# Tuning a nanobody against a bacterial DUF985 domain-containing protein

Target sequence: MTADEVIALLGLVPHPEGGHFRETFRDPTEVAPGRAASTAIYFLLAKGERSHWHRVDAAEVWHWHGGAPLRLSVAADRATPETVTLGQNLAAGERPQAVVPAHAWQAAESLGDWTLVGCTVAPGFSFETFELAPPDFAP

Starting nanobody (VHH): EVQLVESGGGLVQTGGSLRLSCTASGSLADFRSMGWYRQVPGTQYELVAGIDNKGRTGYEDSVKGRFTISRDNAKNTLYLQMNSLKPEDTGMYYCAGGNTKSGKFSWGQGTQVTVSS

Backbone model:
């Protein structure tokens, strides 16, 4: 399947940080007014796309679902970025799941034609706590 | 590097309309997805709207039904039509997207929108 076919089949829409997404779950239970206990999305990055450096005030778990491996970069405050390769080839050191701690910078790119992941955030995602880094940001 | 330049901002009264433009120095077709962001100084950036190379769109809930994003690859221009403007829409508006040819994220310098009560 191509990236465009996956996007159409799953009803994904453009994400401002890069790529395409669709929220699949928003917990009706709230941990604070207007803040869901958790959220989940599908997220797709195609060849040449990048999820630009961003951070949120909650832990985010990335779950590899299909396509090529994905390079996930994580930079804790003032720390040198570390990378994890998300994928299913365990023998090659790929892992299907990774956690980005709250407030850590994160960025991602597909290592092939496309990658589909799930992203879960708890407490649930809110634009009020989302921060996109300036274009020249490089931790 | 592809440059993105916003224009069309200004001062408008509540209930008014503005049309923002974002012109690319290279080919807009090289951006699979693009979007508009806004920031009130001293706050974090807020997504406003996104659009992809097939015309699929997404909107932040507070602007749904009032704002319309569109793109014209022949003119290398991304648009944001803003109707029924509210003081809460005041901010610096930026266009941005990932360039699939260079692999780089591009981000404009912004255009100011001020909505008076």

The site centres on the target's Pro14 to His20 stretch, which meets binder CDR2 residue Asp52 and framework residues Tyr37 and Leu47. Binder Arg32 and Arg56 reach the target helix carrying Asp4 and Ile7. CDR3 lies along the target's Gly48 to His52 loop, and the framework also covers target Phe127, Glu131, Leu132 and Pro135.

All structures and binding outcomes here are computed, not measured. Numbering runs sequentially along each chain rather than following an antibody scheme. Each variant is made from, and compared with, the best design so far, called the template. Mutations always refer to the binder.

## 1. Gly50Asp

Gly50, in CDR2, only grazes target Pro14. With aspartate here, predicted affinity is lower, and the starting design remains the template.

The variant has no reliable pose from which to read contacts. One plausible cost is that a carboxylate beside a proline ring sheds water without gaining a charged partner.

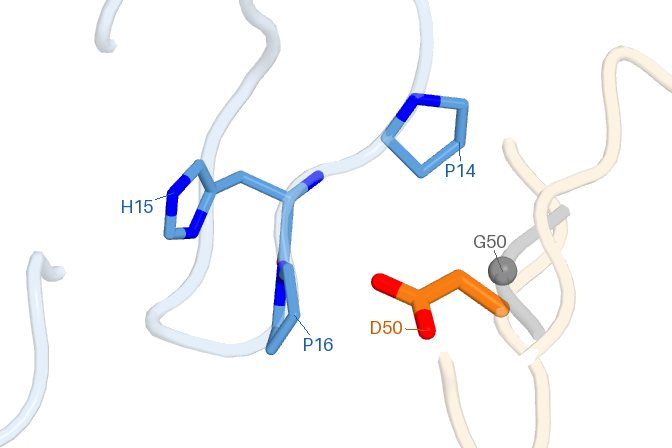
Gly50Asp, with the old residue in gray, the new side chain in orange, and target Pro14, His15 and Pro16 in blue. These views use one predicted model apiece and draw its polar contacts as dashes; the text counts only contacts that most of the models share.

## 2. Arg32Ile

Arg32, in CDR1, forms a salt bridge with target Asp4 and rests against target His20, Ala46 and Glu49. Replacing it with isoleucine leaves predicted affinity about the same, and the mutation is not kept.

The binder shifts, so that Ile32 meets target His52 and binder Ser33 hydrogen-bonds to the backbone of target His15. These contacts may offset the lost salt bridge, so the tie need not mean that arginine contributes nothing.

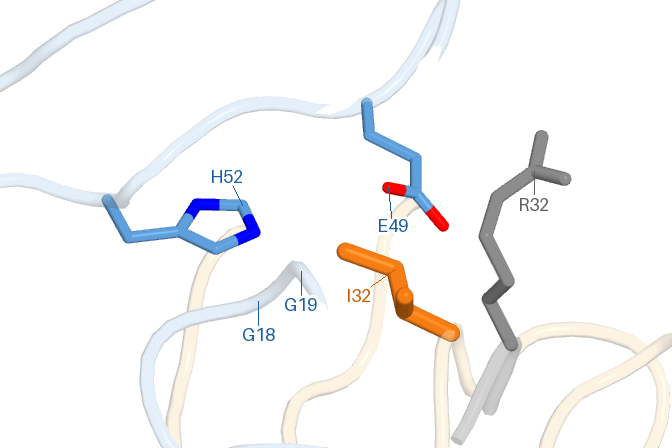
Arg32Ile, with the old binder laid onto the new pose, near target Gly18, Gly19, Glu49 and His52.

## 3. Ser33Met/Arg56Phe

Ser33, in CDR1, is in marginal contact with target Pro14, His15, Gly19, His20 and Glu49, while Arg56, in CDR2, leans on target Ile7. The pair comes out behind in the prediction and is dropped.

No dependable pose emerges. Methionine may be too long for the space at position 33, or phenylalanine may suit the neighbourhood of target Asp4 poorly, but the effects cannot be separated.

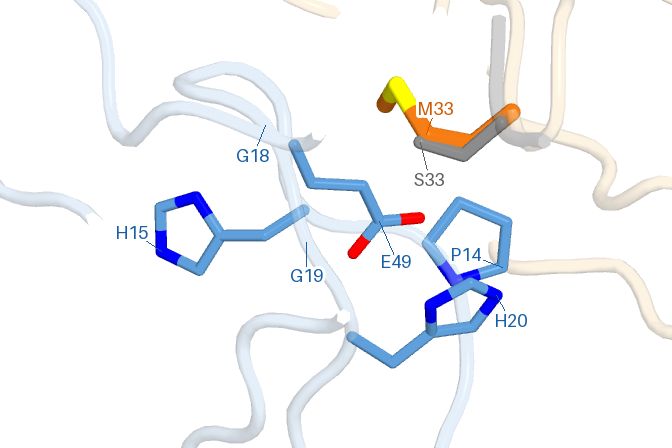
Ser33Met among target Pro14, His15, Gly18, Gly19, His20 and Glu49.

## 4. Gly103Leu

Gly103, in CDR3, brushes target Gly48 and Arg50. Leucine is expected to reduce affinity on this template, so glycine stays.

The binder's placement becomes uncertain, leaving no contacts to explain the loss.

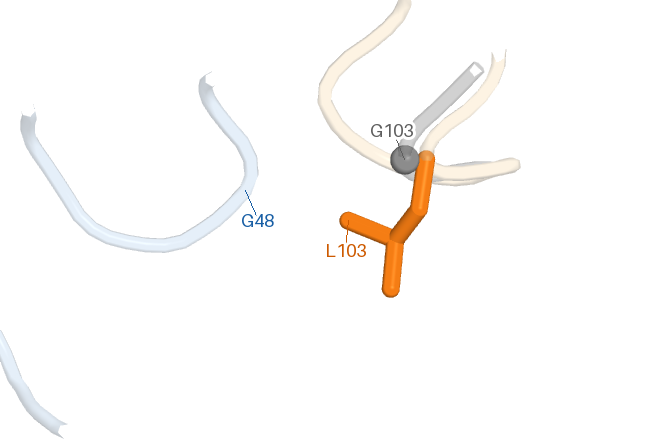
Gly103Leu beside target Gly48.

## 5. Gly58Met

Gly58, in CDR2, has only a glancing contact with target Pro14. With methionine, predicted affinity is much higher, and this variant becomes the template.

Met58 lies against target Val13. The likely benefit is that a flexible, nonpolar side chain covers hydrophobic surface that glycine cannot reach.

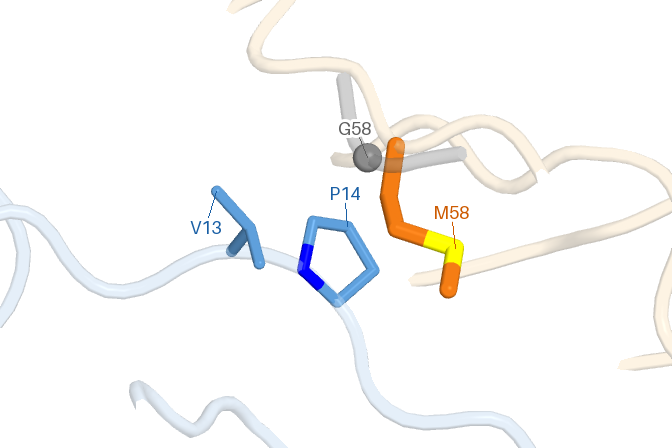
Gly58Met next to target Val13 and Pro14.

## 6. Ser33Asn

On the Met58 template, Ser33 sits loosely among target Pro14, Gly19, His20 and Glu49. The modelled interface improves with asparagine, and the mutation is carried forward.

Asn33 hydrogen-bonds to the backbone of target Gly19. Elsewhere, binder Arg32 gains a salt bridge with target Glu49, and binder Phe105 picks up target Leu132. The amide seems to span a gap that serine's shorter side chain leaves open, perhaps helping the rest of the binder settle.

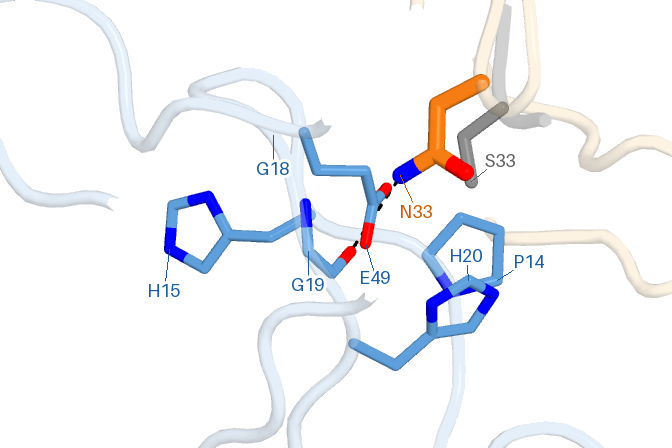
Ser33Asn with target Pro14, His15, Gly18, Gly19, His20 and Glu49.

## 7. Arg32Met

Arg32 now forms salt bridges with target Asp4 and Glu49 and also contacts target Ala46. Methionine is expected to reduce affinity, and the template is unchanged.

Met32 still touches target Glu49 but cannot pair with its charge. Binder Lys54 takes up a salt bridge with target Asp4, apparently without making up the difference. Arginine may matter more here than in variant 2, where it had no bridge to Glu49 to lose and the binder shifted.

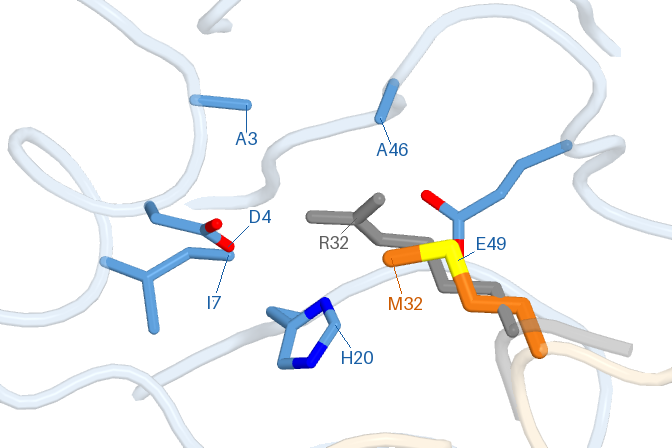
Arg32Met near target Asp4, Ile7, His20, Ala46 and Glu49.

## 8. Thr57Ile

Thr57, in CDR2, skims target Val13 and Pro14. Predicted affinity is essentially unchanged with isoleucine, so threonine is retained.

Ile57 makes the same faint contacts. Although it is next to binder Met58, it probably points too far from the target for extra hydrophobicity to count.

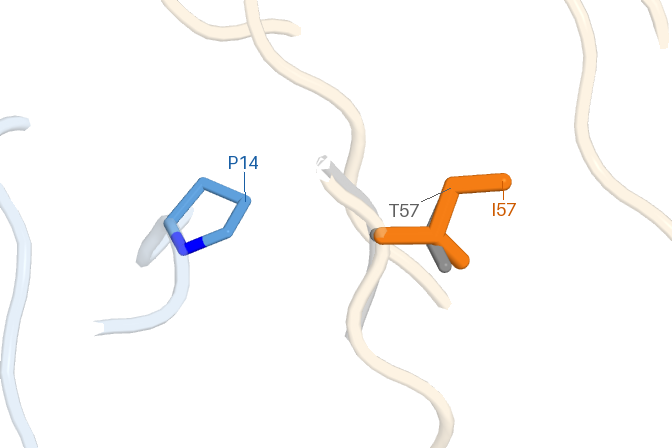
Thr57Ile near target Pro14.

## 9. Asn33Pro/Arg56Gly

Asn33 bonds to the backbone of target Gly19, and Arg56, on this template, pairs with target Asp4 while resting on target Ile7. The modelled interface deteriorates sharply, and neither mutation is kept.

There is no trustworthy pose. Proline lacks the side-chain amide and restricts the CDR1 backbone, while glycine removes arginine's charge and packing surface. Either change, or both, could be responsible.

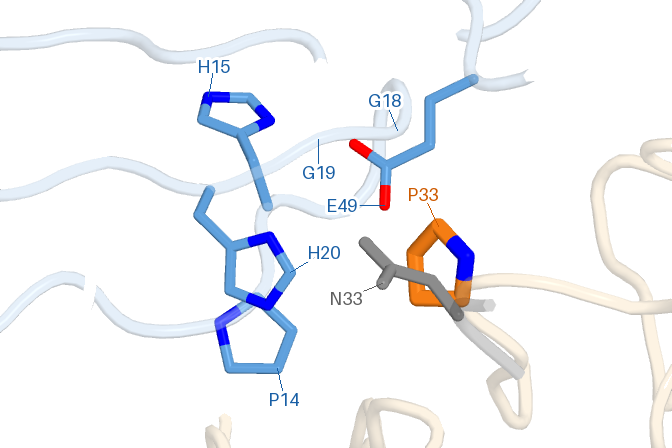
Asn33Pro among target Pro14, His15, Gly18, Gly19, His20 and Glu49.

## 10. Gly50Asp

With Asn33 and Met58 in place, Gly50 still makes little contact with target Pro14. Aspartate comes out behind in the prediction and is discarded.

This time there is a pose to inspect, and Asp50 presses against target Pro14. Added contact is thus no guarantee of a gain. As suggested for variant 1, burying a charge against a nonpolar ring probably costs more than the packing returns.

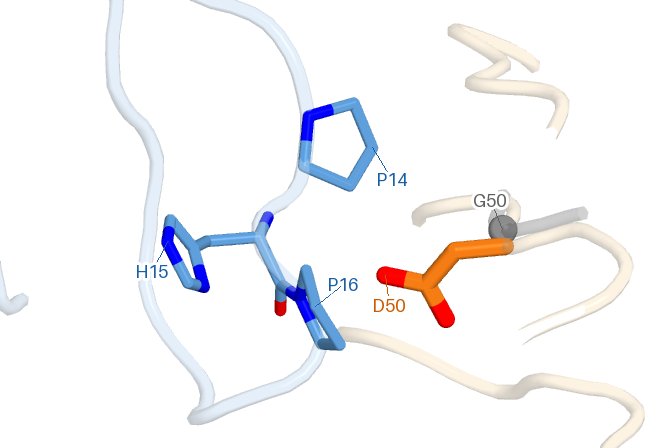
Gly50Asp beside target Pro14, His15 and Pro16.

## 11. Asn33Arg

Arginine replaces the CDR1 asparagine that hydrogen-bonds to target Gly19. Predicted affinity is far lower, so Asn33 stays.

The binder cannot be placed with confidence. Because this mutation comes alone, it shows that position 33 is sensitive in its own right. Target Glu49 is nearby as a possible charge partner, but arginine is probably too long for a space that accepts serine and asparagine.

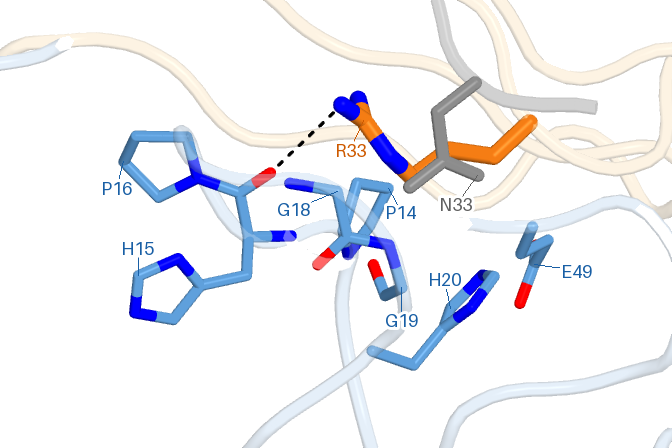
Asn33Arg with target Pro14 to Pro16, Gly18 to His20, and Glu49.

## 12. Arg32Asn/Asn33Tyr

In the template, Arg32 pairs with target Asp4 and Glu49, and its neighbour Asn33 holds the backbone of target Gly19. The double mutation is expected to reduce affinity greatly and is set aside.

No convincing pose is found. Asparagine at 32 cannot form salt bridges, and a tyrosine ring at 33 may crowd the target backbone. How the loss divides between them is unknown.

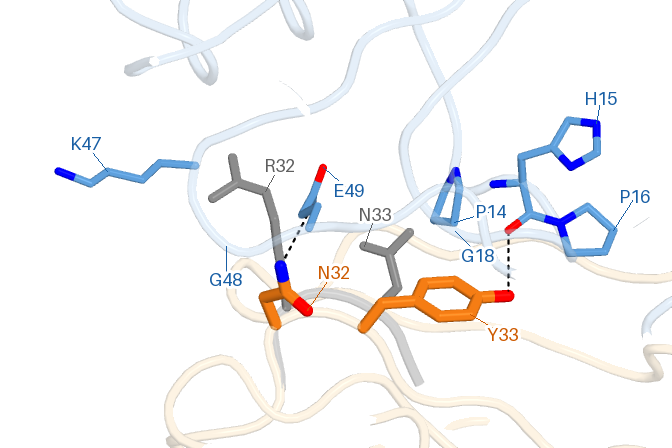
Arg32Asn/Asn33Tyr near target Pro14 to Pro16, Gly18, and Lys47 to Glu49.

## 13. Arg32Lys/Asn33Gln

Lysine replaces the arginine bridging target Asp4 and Glu49, and glutamine replaces the asparagine bonded to target Gly19. The variant comes out far behind in the prediction, and the template stands.

The pose is again unresolved, even though the positive charge and the amide are both preserved. That suggests geometry matters: lysine lacks arginine's reach and broad guanidinium group, and glutamine is a methylene longer than asparagine. Neither can be blamed individually.

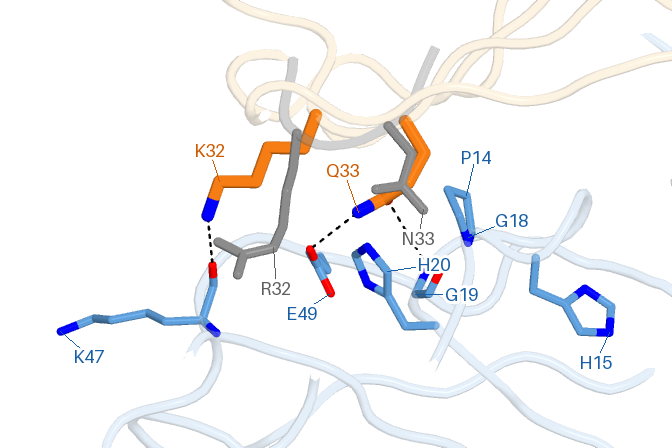
Arg32Lys/Asn33Gln near target Pro14, His15, Gly18 to His20, Lys47 and Glu49.

## 14. Gly103Asp

Gly103 lies at the fringe of target Gly48 and Arg50. With aspartate, the prediction is roughly level with the template, and the mutation is not adopted.

Asp103 packs against target Arg50 without forming a salt bridge. Target Asp4 switches partners from binder Arg32 to binder Lys54, and binder Thr100 loses its contact with target Gly48. The gains and losses appear to cancel.

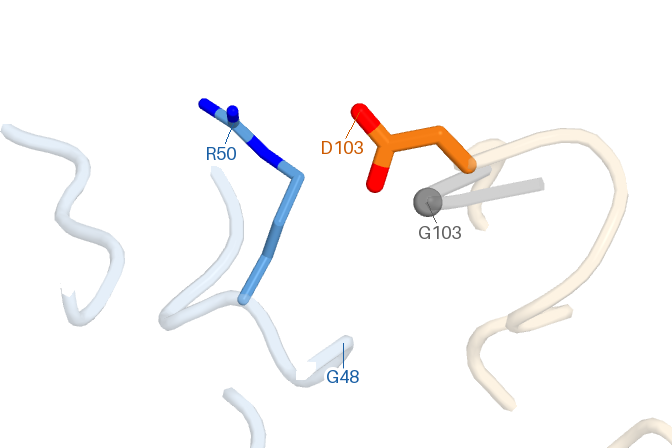
Gly103Asp beside target Gly48 and Arg50.

## 15. Asn99Arg

Asn99, in CDR3, scarcely reaches target Gly48. The modelled interface deteriorates with arginine, so asparagine remains.

Arg99 engages the target no more closely, and binder Thr100 no longer rests on target Gly48. The larger side chain may disturb the CDR3 loop while adding nothing of its own.

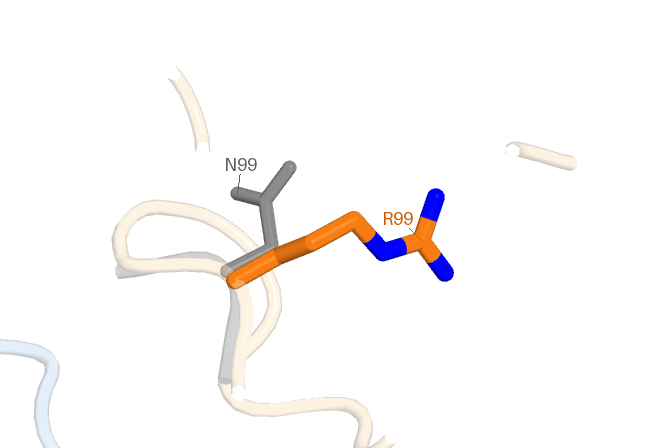
Asn99Arg, with no target residue close enough to be drawn.

## 16. Phe105Val

Phe105, in CDR3, sits against target His52 and Leu132. With valine, predicted affinity is much lower, and phenylalanine is kept.

Val105 loses the target leucine and only grazes the histidine. Being hydrophobic is apparently not enough here, since spanning these residues seems to take the reach and flat face of the ring.

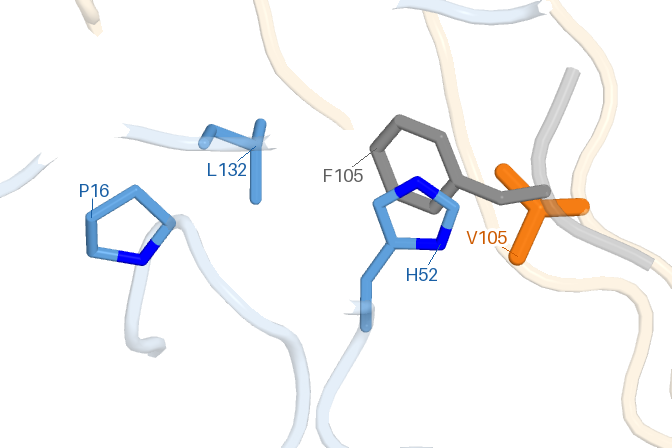
Phe105Val with target Pro16, His52 and Leu132.

## 17. Gly50Val/Gly103Leu

Gly50 lightly touches target Pro14, as Gly103 does target Gly48 and Arg50. Together, the mutations are expected to enhance affinity greatly, and both enter the template.

Val50 fits against target Pro14, His15 and Pro16, while Leu103 lies on target Gly48. Valine plausibly fills the space by the prolines without aspartate's buried charge. It is tempting to give it all the credit, because Gly103Leu alone comes out behind in variant 4. However, that is a different template, and Gly50Val is never tried alone, so the gain belongs to the pair.

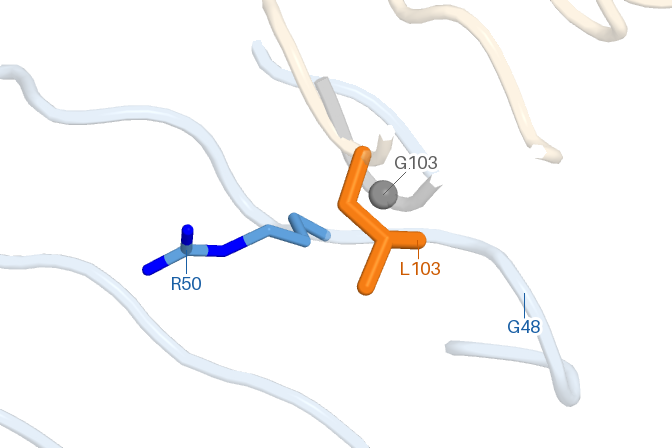
Gly103Leu beside target Gly48 and Arg50.

## The best design and what this target wants

The best design is variant 17, which carries Ser33Asn/Gly50Val/Gly58Met/Gly103Leu. Its predicted affinity is far higher than that of the starting nanobody, and its interface is modelled with confidence.

Final sequence: EVQLVESGGGLVQTGGSLRLSCTASGSLADFRNMGWYRQVPGTQYELVAVIDNKGRTMYEDSVKGRFTISRDNAKNTLYLQMNSLKPEDTGMYYCAGGNTKSLKFSWGQGTQVTVSS

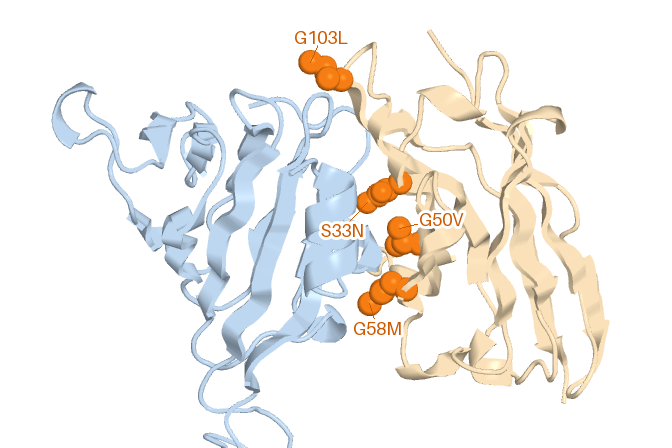
The whole final complex, with the target in pale blue, the binder in pale orange, and side chains that differ from the start as orange spheres.

The predictions favor nonpolar cover along the target's Val13 to Pro16 stretch. In the final model, binder Val50 covers target Pro14 to Pro16, and binder Met58 reaches target Val13, Phe21 and Phe127. Both replace glycines that hardly met the target.

Beside that patch, they favor polar side chains of the right length. Binder Asn33 ends up hydrogen-bonded to the backbone of target His15 and Gly19, and binder Arg32 pairs with target Asp4 and Glu49. Binder Arg56 also pairs with target Asp4, and binder Asp52 bonds to target His20, though no variant isolates either contribution.

In CDR3, the predictions favor a large aromatic side chain at 105 to span target His52 and Leu132. Binder Thr100 and Leu103 cover target Gly48, although Leu103 is supported only alongside Val50. Framework residues Tyr37, Gln44, Leu47 and Trp107, none of them varied, complete the interface around target Pro16 and Phe127 to Pro135.

The changes to avoid, according to these predictions, are aspartate at binder position 50, a long or bulky side chain at 33, arginine at 99, a small side chain at 105, and loss of Arg32 once Asn33 is in place.